A binder to this site has to accommodate charged and oily groups at once. The target presents acidic side chains and several arginines, which are costly to take out of water without polar partners, alongside prolines and aromatic rings that suit nonpolar contact. The target is a domain of Arabidopsis phytochrome C, and the binder is an antibody Fv.

Target sequence: YLRHEVKDPEKAISFLQDLLHSSGLSEDQKRLLRTSVLCREQLAKVISDSDIEGIEEGYVELDCSEFGLQESLEAVVKQVMELSIERKVQISCDYPQEVSSMRLYGDNLRLQQILSETLLSSIRFTPALRGLCVSFKVIARIEAIGKRMKRVELEFRIIHPAPGLPEDLVREMFQPLRKGTSREGLGLHITQKLVKLMERGTLRYLRESEMSAFVILTEFPLI

Starting antibody: VH: QVQLVQSGAEVKKPGASVKVSCKASGYTFKSHGMHWVRQAPGQGLEWMGWISPYAGNTNYAQKVQGRVTMTADTSTSTAYMDLRSLRSDDTAVYYCARSDYFRGMDVWGQGTTVTVSS VL: DIVMTQTPLSLSVTPGQPASISCKSSQSLLHSEGNTYLYWYLQKPGQPPQLLIYEVSNRFSGVPDRFSGSGSGTDFTLKISRVEAEDVGIYYCMQGTHWPDTFGQGTKVEIK

Computed backbone of the complex, before any changes:
């Protein structure tokens, strides 16, 4: 109901943004357009997550389609780039060569949402010191199921300098939602639940002396 | 090196209050919560509560709810546990312990002996 | 509150022999997110407790591999494959799945 009522205006806004993008903009106008696109995407995310109870209980259905993994990872990095620049935090990407040719069957939007939220949190909680880096690493293990059926296990590591997240946010990410949950904690909690909806999905947060990391495991059919 | 150093031993009368300090060093104080755990003479460990220096949130054991206040001073990296209306059964060694969501209580202070006697 | 029950409460072991400590919880320690927050601590004589095992089976940094944890649900076990003199002390299990955190009664391990 709520998703349907709001999506028609979102499509209209997206169409106008595409028109503007194709119209020979100045660098200042391009920056404003990118910000507008990010705001629209955040609004769509908030609307999509308005059914918190459905997400908590696992009733949300994934919207699966074919997608290219490299394109999805590039989109994720682009989605967080403005915060990266603002906070002067570099993003270092480490993907195996086979990522460039992987086509997967799954929910591309939710995968990007999961990766974007964990990257944004990592950037947000990296100390404001020059030269600090968030590492975005992908490990892929391909498994054959017969001659034509292949699956890939993906491990995403989003690594940031110690100390990482305050423990409050780690608790909010994994504990049941409560009155007074922070905005950042709510976003991380939804991310954790979405990962559990993914096939063989697990999310962990590692804290070590020099670095902390999100570790996300999931599995997709290869096409 | 991560270290928690607690204040010295205290002797109190019933009805008084005690405030134990726990000074942290070697890590970012706001990144971890702090547990307080006590141990009566010859007895096991009893959880008293937890505080987050980041948001100031607390959670107290029911037994001490209403008598305990846990605070954190981020400017000095020091956690405090204030226990009021002391009774003789509050005689114990009081520990602070650094909180980690997955690892639990990974670093402990040396303990503070509080003796409540008339 | 979750009650943690340890057995035995006291254990005398010949050096080099194995030891096993049981911990039972009054309700499941499996958290809704899939983790089990069961811990083991050792309190050596005159010292504060120290962490040995977290999340049932993970050894904390610097803990010898002769210590191992296992179990699920409500039943958990700490094993010491070869007890050494430095292992003397009181072992506590603790649960962190449901506040308030609660400890077992402790198991005193001594050398014969």
């Amino acid at each position: 109901y709520l998703r349907h009522e709001v999506k028609d205006p979102e499509k209209a806004i997206s169409f106008l943004q595409d028109l503007l993008h194709s119209s020979g903009l100045s660098e200042d106008q391009k920056r404003l357009l990118r910000t507008s696109v990010l705001c629209r995407e955040q609004l769509a995310k908030v609307i999509s997550d308005s059914d918190i109870e459905g997400i908590e209980e696992g009733y949300v259905e994934l919207d699966c389609s074919e997608f290219g993994l490299q394109e999805s990872l590039e989109a994720v990095v682009k989605q967080v780039m403005e915060l990266s620049i603002e906070r002067k935090v570099q993003i270092s990407c480490d993907y195996p060569q086979e990522v460039s040719s992987m086509r997967l069957y799954g929910d591309n939007l939710r995968l990007q949402q999961i990766l974007s939220e964990t990257l944004l949190s990592s950037i947000r909680f990296t100390p404001a010191l020059r030269g600090l880096c968030v590492s975005f690493k992908v490990i892929a293990r391909i498994e054959a199921i017969g001659k034509r059926m292949k699956r890939v296990e993906l491990e995403f590591r989003i690594i940031h300098p110690a100390p990482g997240l305050p423990e409050d946010l780690v608790r909010e990410m994994f504990q049941p939602l409560r009155k007074g949950t922070s905005r950042e904690g709510l976003g991380l909690h939804i991310t954790q639940k979405l990962v559990k909806l993914m096939e063989r999905g697990t999310l962990r947060y590692l804290r070590e002396s020099e670095m902390s990391a999100f570790v996300i495991l999931t599995e997709f059919p290869l096409i | 090196q991560v270290q928690l150093v607690q204040s010295g031993a205290e002797v109190k009368k019933p009805g008084a209050s005690v405030k134990v300090s726990c000074k942290a060093s070697g890590y970012t104080f706001k990144s971890h919560g702090m547990h307080w755990v006590r141990q009566a003479p010859g007895q096991g460990l009893e959880w008293m509560g937890w505080i987050s220096p980041y948001a100031g949130n607390t959670n107290y054991a029911q037994k001490v709810q209403g008598r305990v206040t846990m605070t954190a001073d981020t400017s000095t990296s020091t956690a405090y546990m204030d226990l009021r209306s002391l009774r003789s059964d509050d005689t114990a060694v009081y520990y602070c312990a650094r909180s980690d969501y997955f690892r639990g209580m990974d670093v402990w202070g040396q303990g503070t002996t509080v003796t409540v006697s008339s | 509150d979750i009650v943690m029950t340890q057995t035995p409460l006291s254990l005398s072991v010949t050096p080099g022999q194995p030891a096993s400590i049981s911990c039972k919880s009054s309700q499941s320690l499996l958290h809704s997110e899939g983790n089990t927050y069961l811990y083991w601590y050792l309190q050596k004589p005159g010292q504060p407790p120290q962490l040995l095992i977290y999340e049932v089976s993970n050894r904390f940094s610097g803990v010898p591999d002769r210590f191992s944890g296992s179990g699920s649900g409500t039943d958990f076990t700490l094993k010491i494959s070869r007890v050494e003199a430095e292992d003397v002390g009181i072992y506590y299990c603790m649960q962190g799945t449901h506040w308030p955190d609660t400890f077992g009664q402790g198991t005193k391990v001594e050398i014969k």

Numbering is sequential along each chain and follows no antibody scheme. Every structure here is a computer prediction, and every outcome is computed from the modelled interface rather than measured.

What happens on changing light-chain aspartate 101 to histidine? Predicted binding is essentially unchanged, so the starting design stays. The aspartate, in CDR-L3, has no steady target contact, and histidine only grazes target Arg171. Removing the negative charge here seems insufficient by itself.

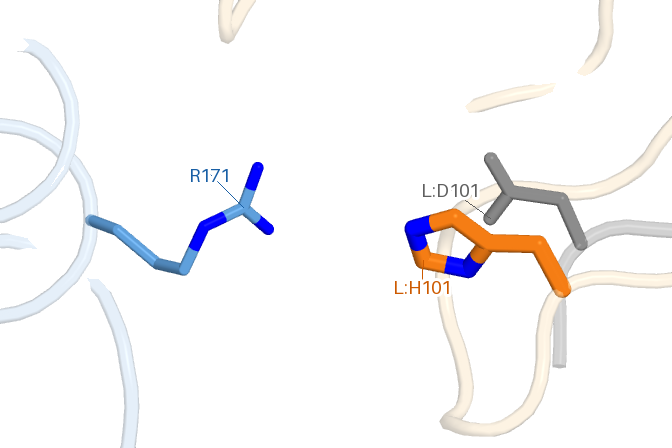
Light-chain aspartate 101 (gray) to histidine (orange), with target Arg171 in blue. Dashes in these pictures mark polar contacts in a single prediction; only those that persist from model to model count as bonds in the text.

What about light-chain aspartate 101 to tyrosine? This mutation is predicted to boost binding and is carried forward. Tyrosine hydrogen-bonds to target Arg171, probably because its hydroxyl reaches farther than either aspartate or histidine can. Elsewhere, heavy-chain Trp50 gains a hydrogen bond to target Glu167, while target Asp168 trades its bonds with heavy-chain Ser52 and Ala55 for one with heavy-chain Asn57.

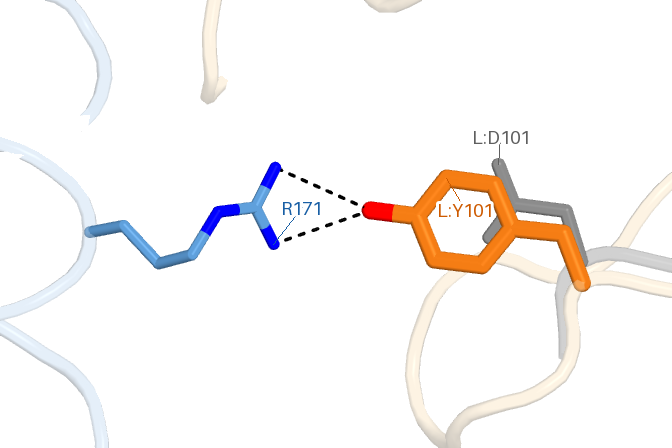
Light-chain aspartate 101 to tyrosine, with target Arg171.

How does heavy-chain glycine 33 to alanine fare? It is predicted to diminish binding sharply, so glycine stays. This CDR-H1 glycine hydrogen-bonds through its backbone to target Glu167, whereas the alanine variant cannot be placed reliably on the target. So close a backbone approach may leave no room for a methyl group.

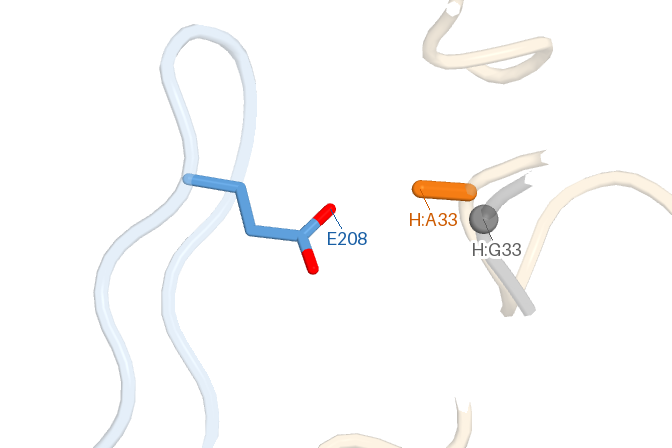
Heavy-chain glycine 33 to alanine, with target Glu208 and the earlier antibody overlaid on the new pose.

What follows from heavy-chain serine 52 to asparagine? Modelled binding is greatly diminished, and the mutation is dropped. The CDR-H2 serine rests against target Asp168, but with asparagine no trustworthy arrangement emerges. The larger amide may crowd a spot suited to a small side chain.

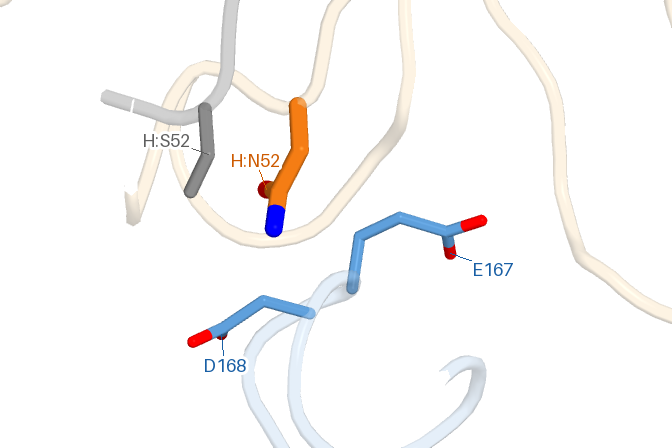
Heavy-chain serine 52 to asparagine, with target Glu167 and Asp168.

What if one step combines heavy-chain histidine 32 to threonine and alanine 55 to methionine? The pair is predicted to diminish binding severely, and neither is kept. Beforehand, the histidine brushes target Glu167 and Arg207, and the alanine brushes target Asp168. Afterward, the complex is too uncertain to read. Such faint contacts do not explain the loss, and either mutation could be responsible.

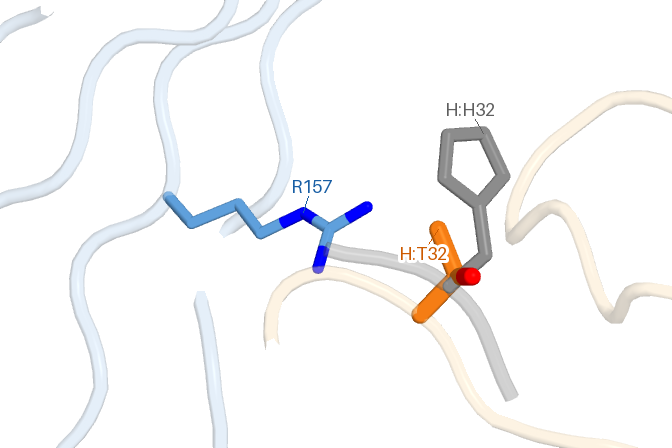
Heavy-chain histidine 32 to threonine, with target Arg157 and the earlier antibody overlaid on the new pose.

How do heavy-chain serine 31 to tryptophan and alanine 55 to histidine perform together? They diminish predicted binding and are set aside. Tryptophan keeps the serine's contacts with target Pro163 and Glu167, spreads over Phe125, Leu165 and Pro166, and hydrogen-bonds to the Gly164 backbone. Histidine bonds to target Asp168, which alanine only skimmed.

However, heavy-chain Thr28 leaves target Pro163, and heavy-chain Trp50 loses its bond to target Glu167. The bulkier residues may disturb their neighbors more than their new contacts repay.

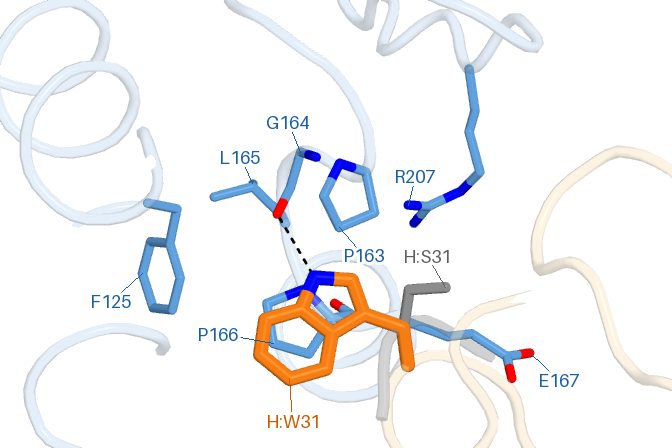
Heavy-chain serine 31 to tryptophan, with target Phe125, Pro163 through Glu167, and Arg207.

What does heavy-chain aspartate 100 to asparagine do? It is predicted to diminish binding greatly, so aspartate remains. This CDR-H3 residue forms a salt bridge with target Arg207, and the variant has no dependable docking position. Because asparagine is similar in size but neutral, the charge is probably what matters.

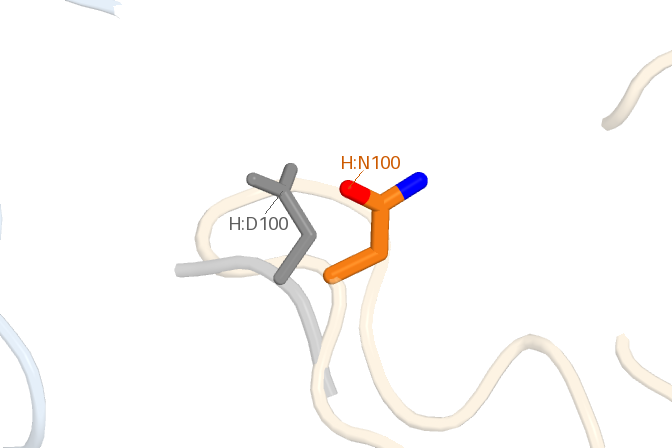
Heavy-chain aspartate 100 to asparagine, with the earlier antibody overlaid on the new pose.

What comes of heavy-chain lysine 30 to threonine with alanine 55 to serine? Predicted binding gets a boost, making this the best design so far. Position 30 only grazes target Pro166 with either residue. Serine turns the alanine's faint contact with target Asp168 into a hydrogen bond, and heavy-chain Trp50 settles against the same aspartate, although heavy-chain Gly33 loses its bond to target Glu167. A compact hydroxyl plausibly suits the carboxylate, but this step does not separate the two mutations.

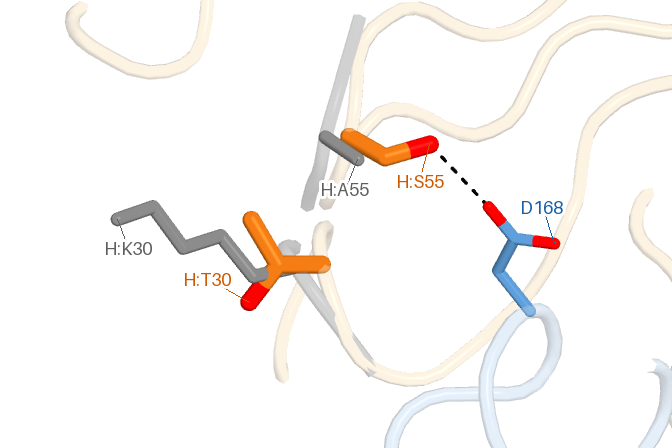
Heavy-chain alanine 55 to serine and lysine 30 to threonine, with target Asp168.

Where does heavy-chain serine 99 to asparagine lead? Binding is expected to diminish steeply, and serine is retained. Its hydroxyl, in CDR-H3, hydrogen-bonds to target Glu167, while the asparagine variant yields no reliable complex. An amide can also donate hydrogen bonds, so size or geometry is the likelier problem.

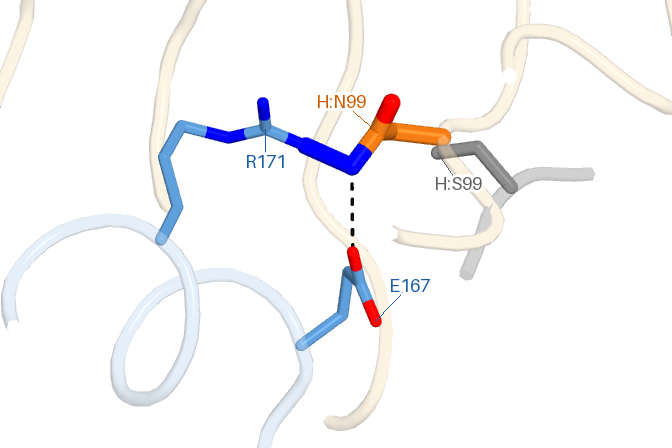
Heavy-chain serine 99 to asparagine, with target Glu167 and Arg171.

What about heavy-chain tyrosine 101 to tryptophan alongside phenylalanine 102 to leucine? Together they greatly diminish computed binding, and both are discarded. The tyrosine lies against target Val170, Arg171, Phe174 and Gln175, hydrogen-bonding to the last, while the phenylalanine covers target Phe174, Arg204 and Tyr205. The variant's placement is uncertain. Enlarging one ring and removing the other may spoil a close fit, though their separate costs are unknown.

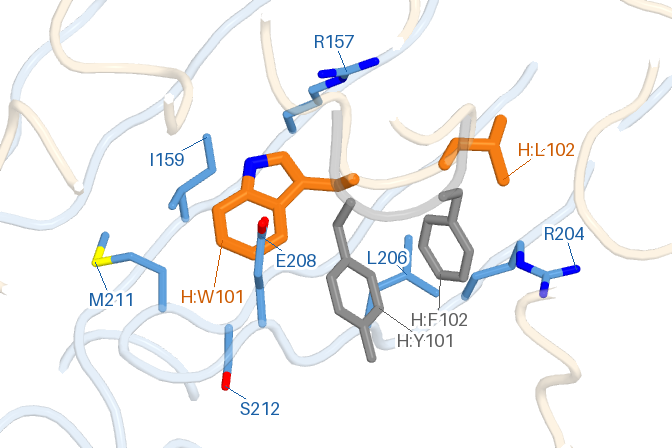
Heavy-chain tyrosine 101 to tryptophan and phenylalanine 102 to leucine, with the earlier antibody overlaid on the new pose and target residues including Arg204, Leu206 and Glu208.

How does the design respond to heavy-chain serine 55 to alanine plus asparagine 57 to aspartate? This step is predicted to diminish binding drastically and is not adopted. Both existing residues hydrogen-bond to target Asp168, and without them no convincing complex is found. Alanine was tolerated at position 55 earlier, which casts suspicion on the new aspartate, whose charge could repel the target's carboxylate.

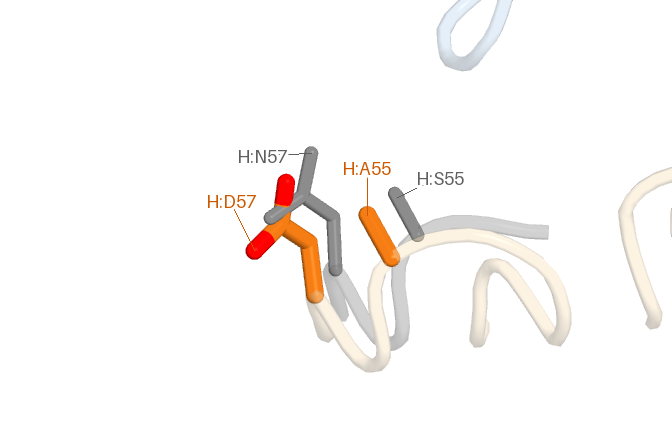
Heavy-chain asparagine 57 to aspartate and serine 55 to alanine, with the earlier antibody overlaid on the new pose.

What results from heavy-chain histidine 32 to tyrosine and phenylalanine 102 to tyrosine? The pair is predicted to boost binding, and both join the best design so far. At position 32, tyrosine leans on target Arg207, which histidine hardly reached. At position 102, the ring gives up target Phe174 but stays against Arg204 and Tyr205, and the residue gains a hydrogen bond to the Tyr205 backbone. Aromatic rings suit arginine's flat charged group, and hydroxyls can satisfy exposed backbone, so either mutation may contribute.

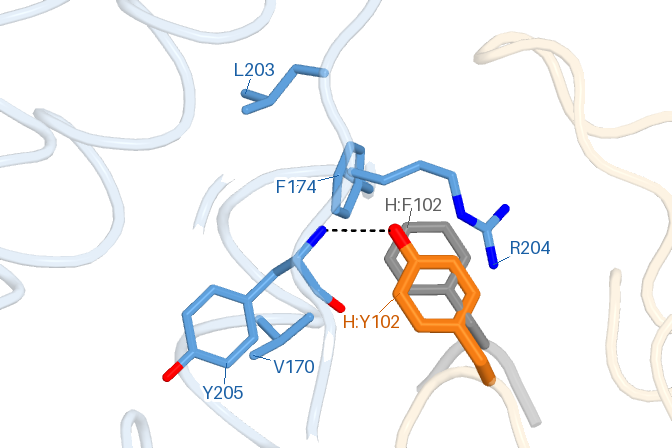
Heavy-chain phenylalanine 102 to tyrosine, with target Val170, Phe174, Leu203, Arg204 and Tyr205.

What is the effect of heavy-chain tryptophan 50 to tyrosine with aspartate 100 to isoleucine? Modelled binding diminishes greatly, so neither is carried forward. Tyrosine touches target Glu167 and Arg171 but lacks the tryptophan's hydrogen bond to the glutamate. Isoleucine replaces the salt bridge to target Arg207 with simple packing, and heavy-chain Ser31 and Tyr32 also lose hold of that arginine. This fits a need for charge at position 100, though the tryptophan's loss may matter too.

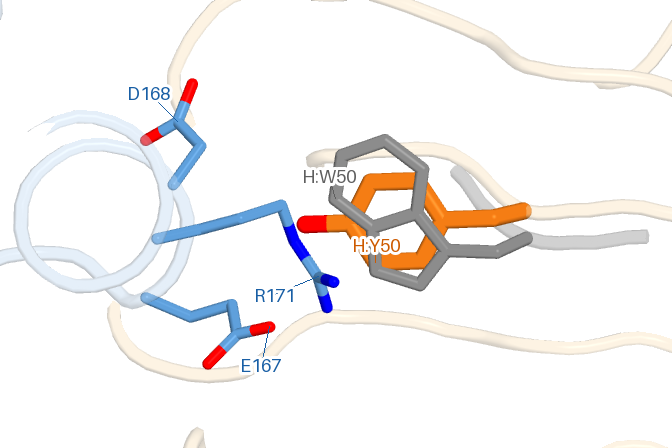
Heavy-chain tryptophan 50 to tyrosine, with target Glu167, Asp168 and Arg171.

How does light-chain serine 32 to tryptophan compare? It is predicted to diminish binding, and serine stays. The CDR-L1 serine just reaches target Lys196, whereas tryptophan hydrogen-bonds to the backbone of target Phe174 and lies against that residue, Pro176, His189, Gln192 and Lys193. These added contacts do not explain the decline.

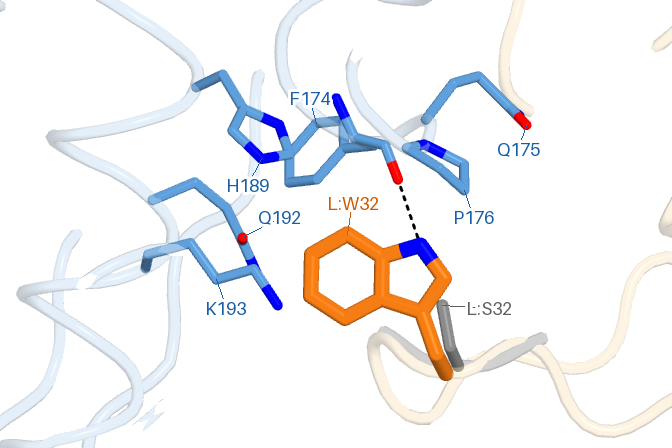
Light-chain serine 32 to tryptophan, with target Phe174, Gln175, Pro176, His189, Gln192 and Lys193.

The best design overall carries light-chain Tyr101 and heavy-chain Thr30, Tyr32, Ser55 and Tyr102. Together these mutations are predicted to boost binding greatly over the start, and the interface is modelled with confidence.

Final antibody: VH: QVQLVQSGAEVKKPGASVKVSCKASGYTFTSYGMHWVRQAPGQGLEWMGWISPYSGNTNYAQKVQGRVTMTADTSTSTAYMDLRSLRSDDTAVYYCARSDYYRGMDVWGQGTTVTVSS VL: DIVMTQTPLSLSVTPGQPASISCKSSQSLLHSEGNTYLYWYLQKPGQPPQLLIYEVSNRFSGVPDRFSGSGSGTDFTLKISRVEAEDVGIYYCMQGTHWPYTFGQGTKVEIK

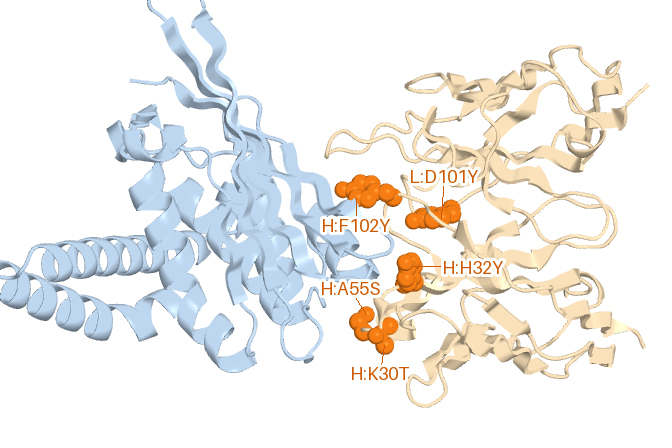
The whole final complex, with the target pale blue, the antibody pale orange and side chains that differ from the start as orange spheres.

The predictions favor a binder that gives the target's charged groups suitable partners. Around target Glu167 and Asp168, that means neutral hydrogen-bond donors at heavy-chain Trp50, Ser55, Asn57 and Ser99, with small neighbors at heavy-chain Gly33 and Ser52. Target Arg207 pairs with the negative charge of heavy-chain Asp100 and the ring of heavy-chain Tyr32, while target Arg171 suits the long polar reach of light-chain Tyr101. Heavy-chain Tyr101 and Tyr102 supply both aromatic surface and hydrogen bonds around target Phe174 and Tyr205. Salt bridges from heavy-chain Arg103 to target Glu208 and from light-chain Glu55 to target Arg204 are also present, though untested.

The predictions disfavor enlarging heavy-chain positions 33, 52 or 99, neutralizing heavy-chain Asp100 and, less certainly, placing an acid beside target Asp168. They also give no support to adding tryptophan at light-chain position 32 or heavy-chain position 31 simply to cover more surface.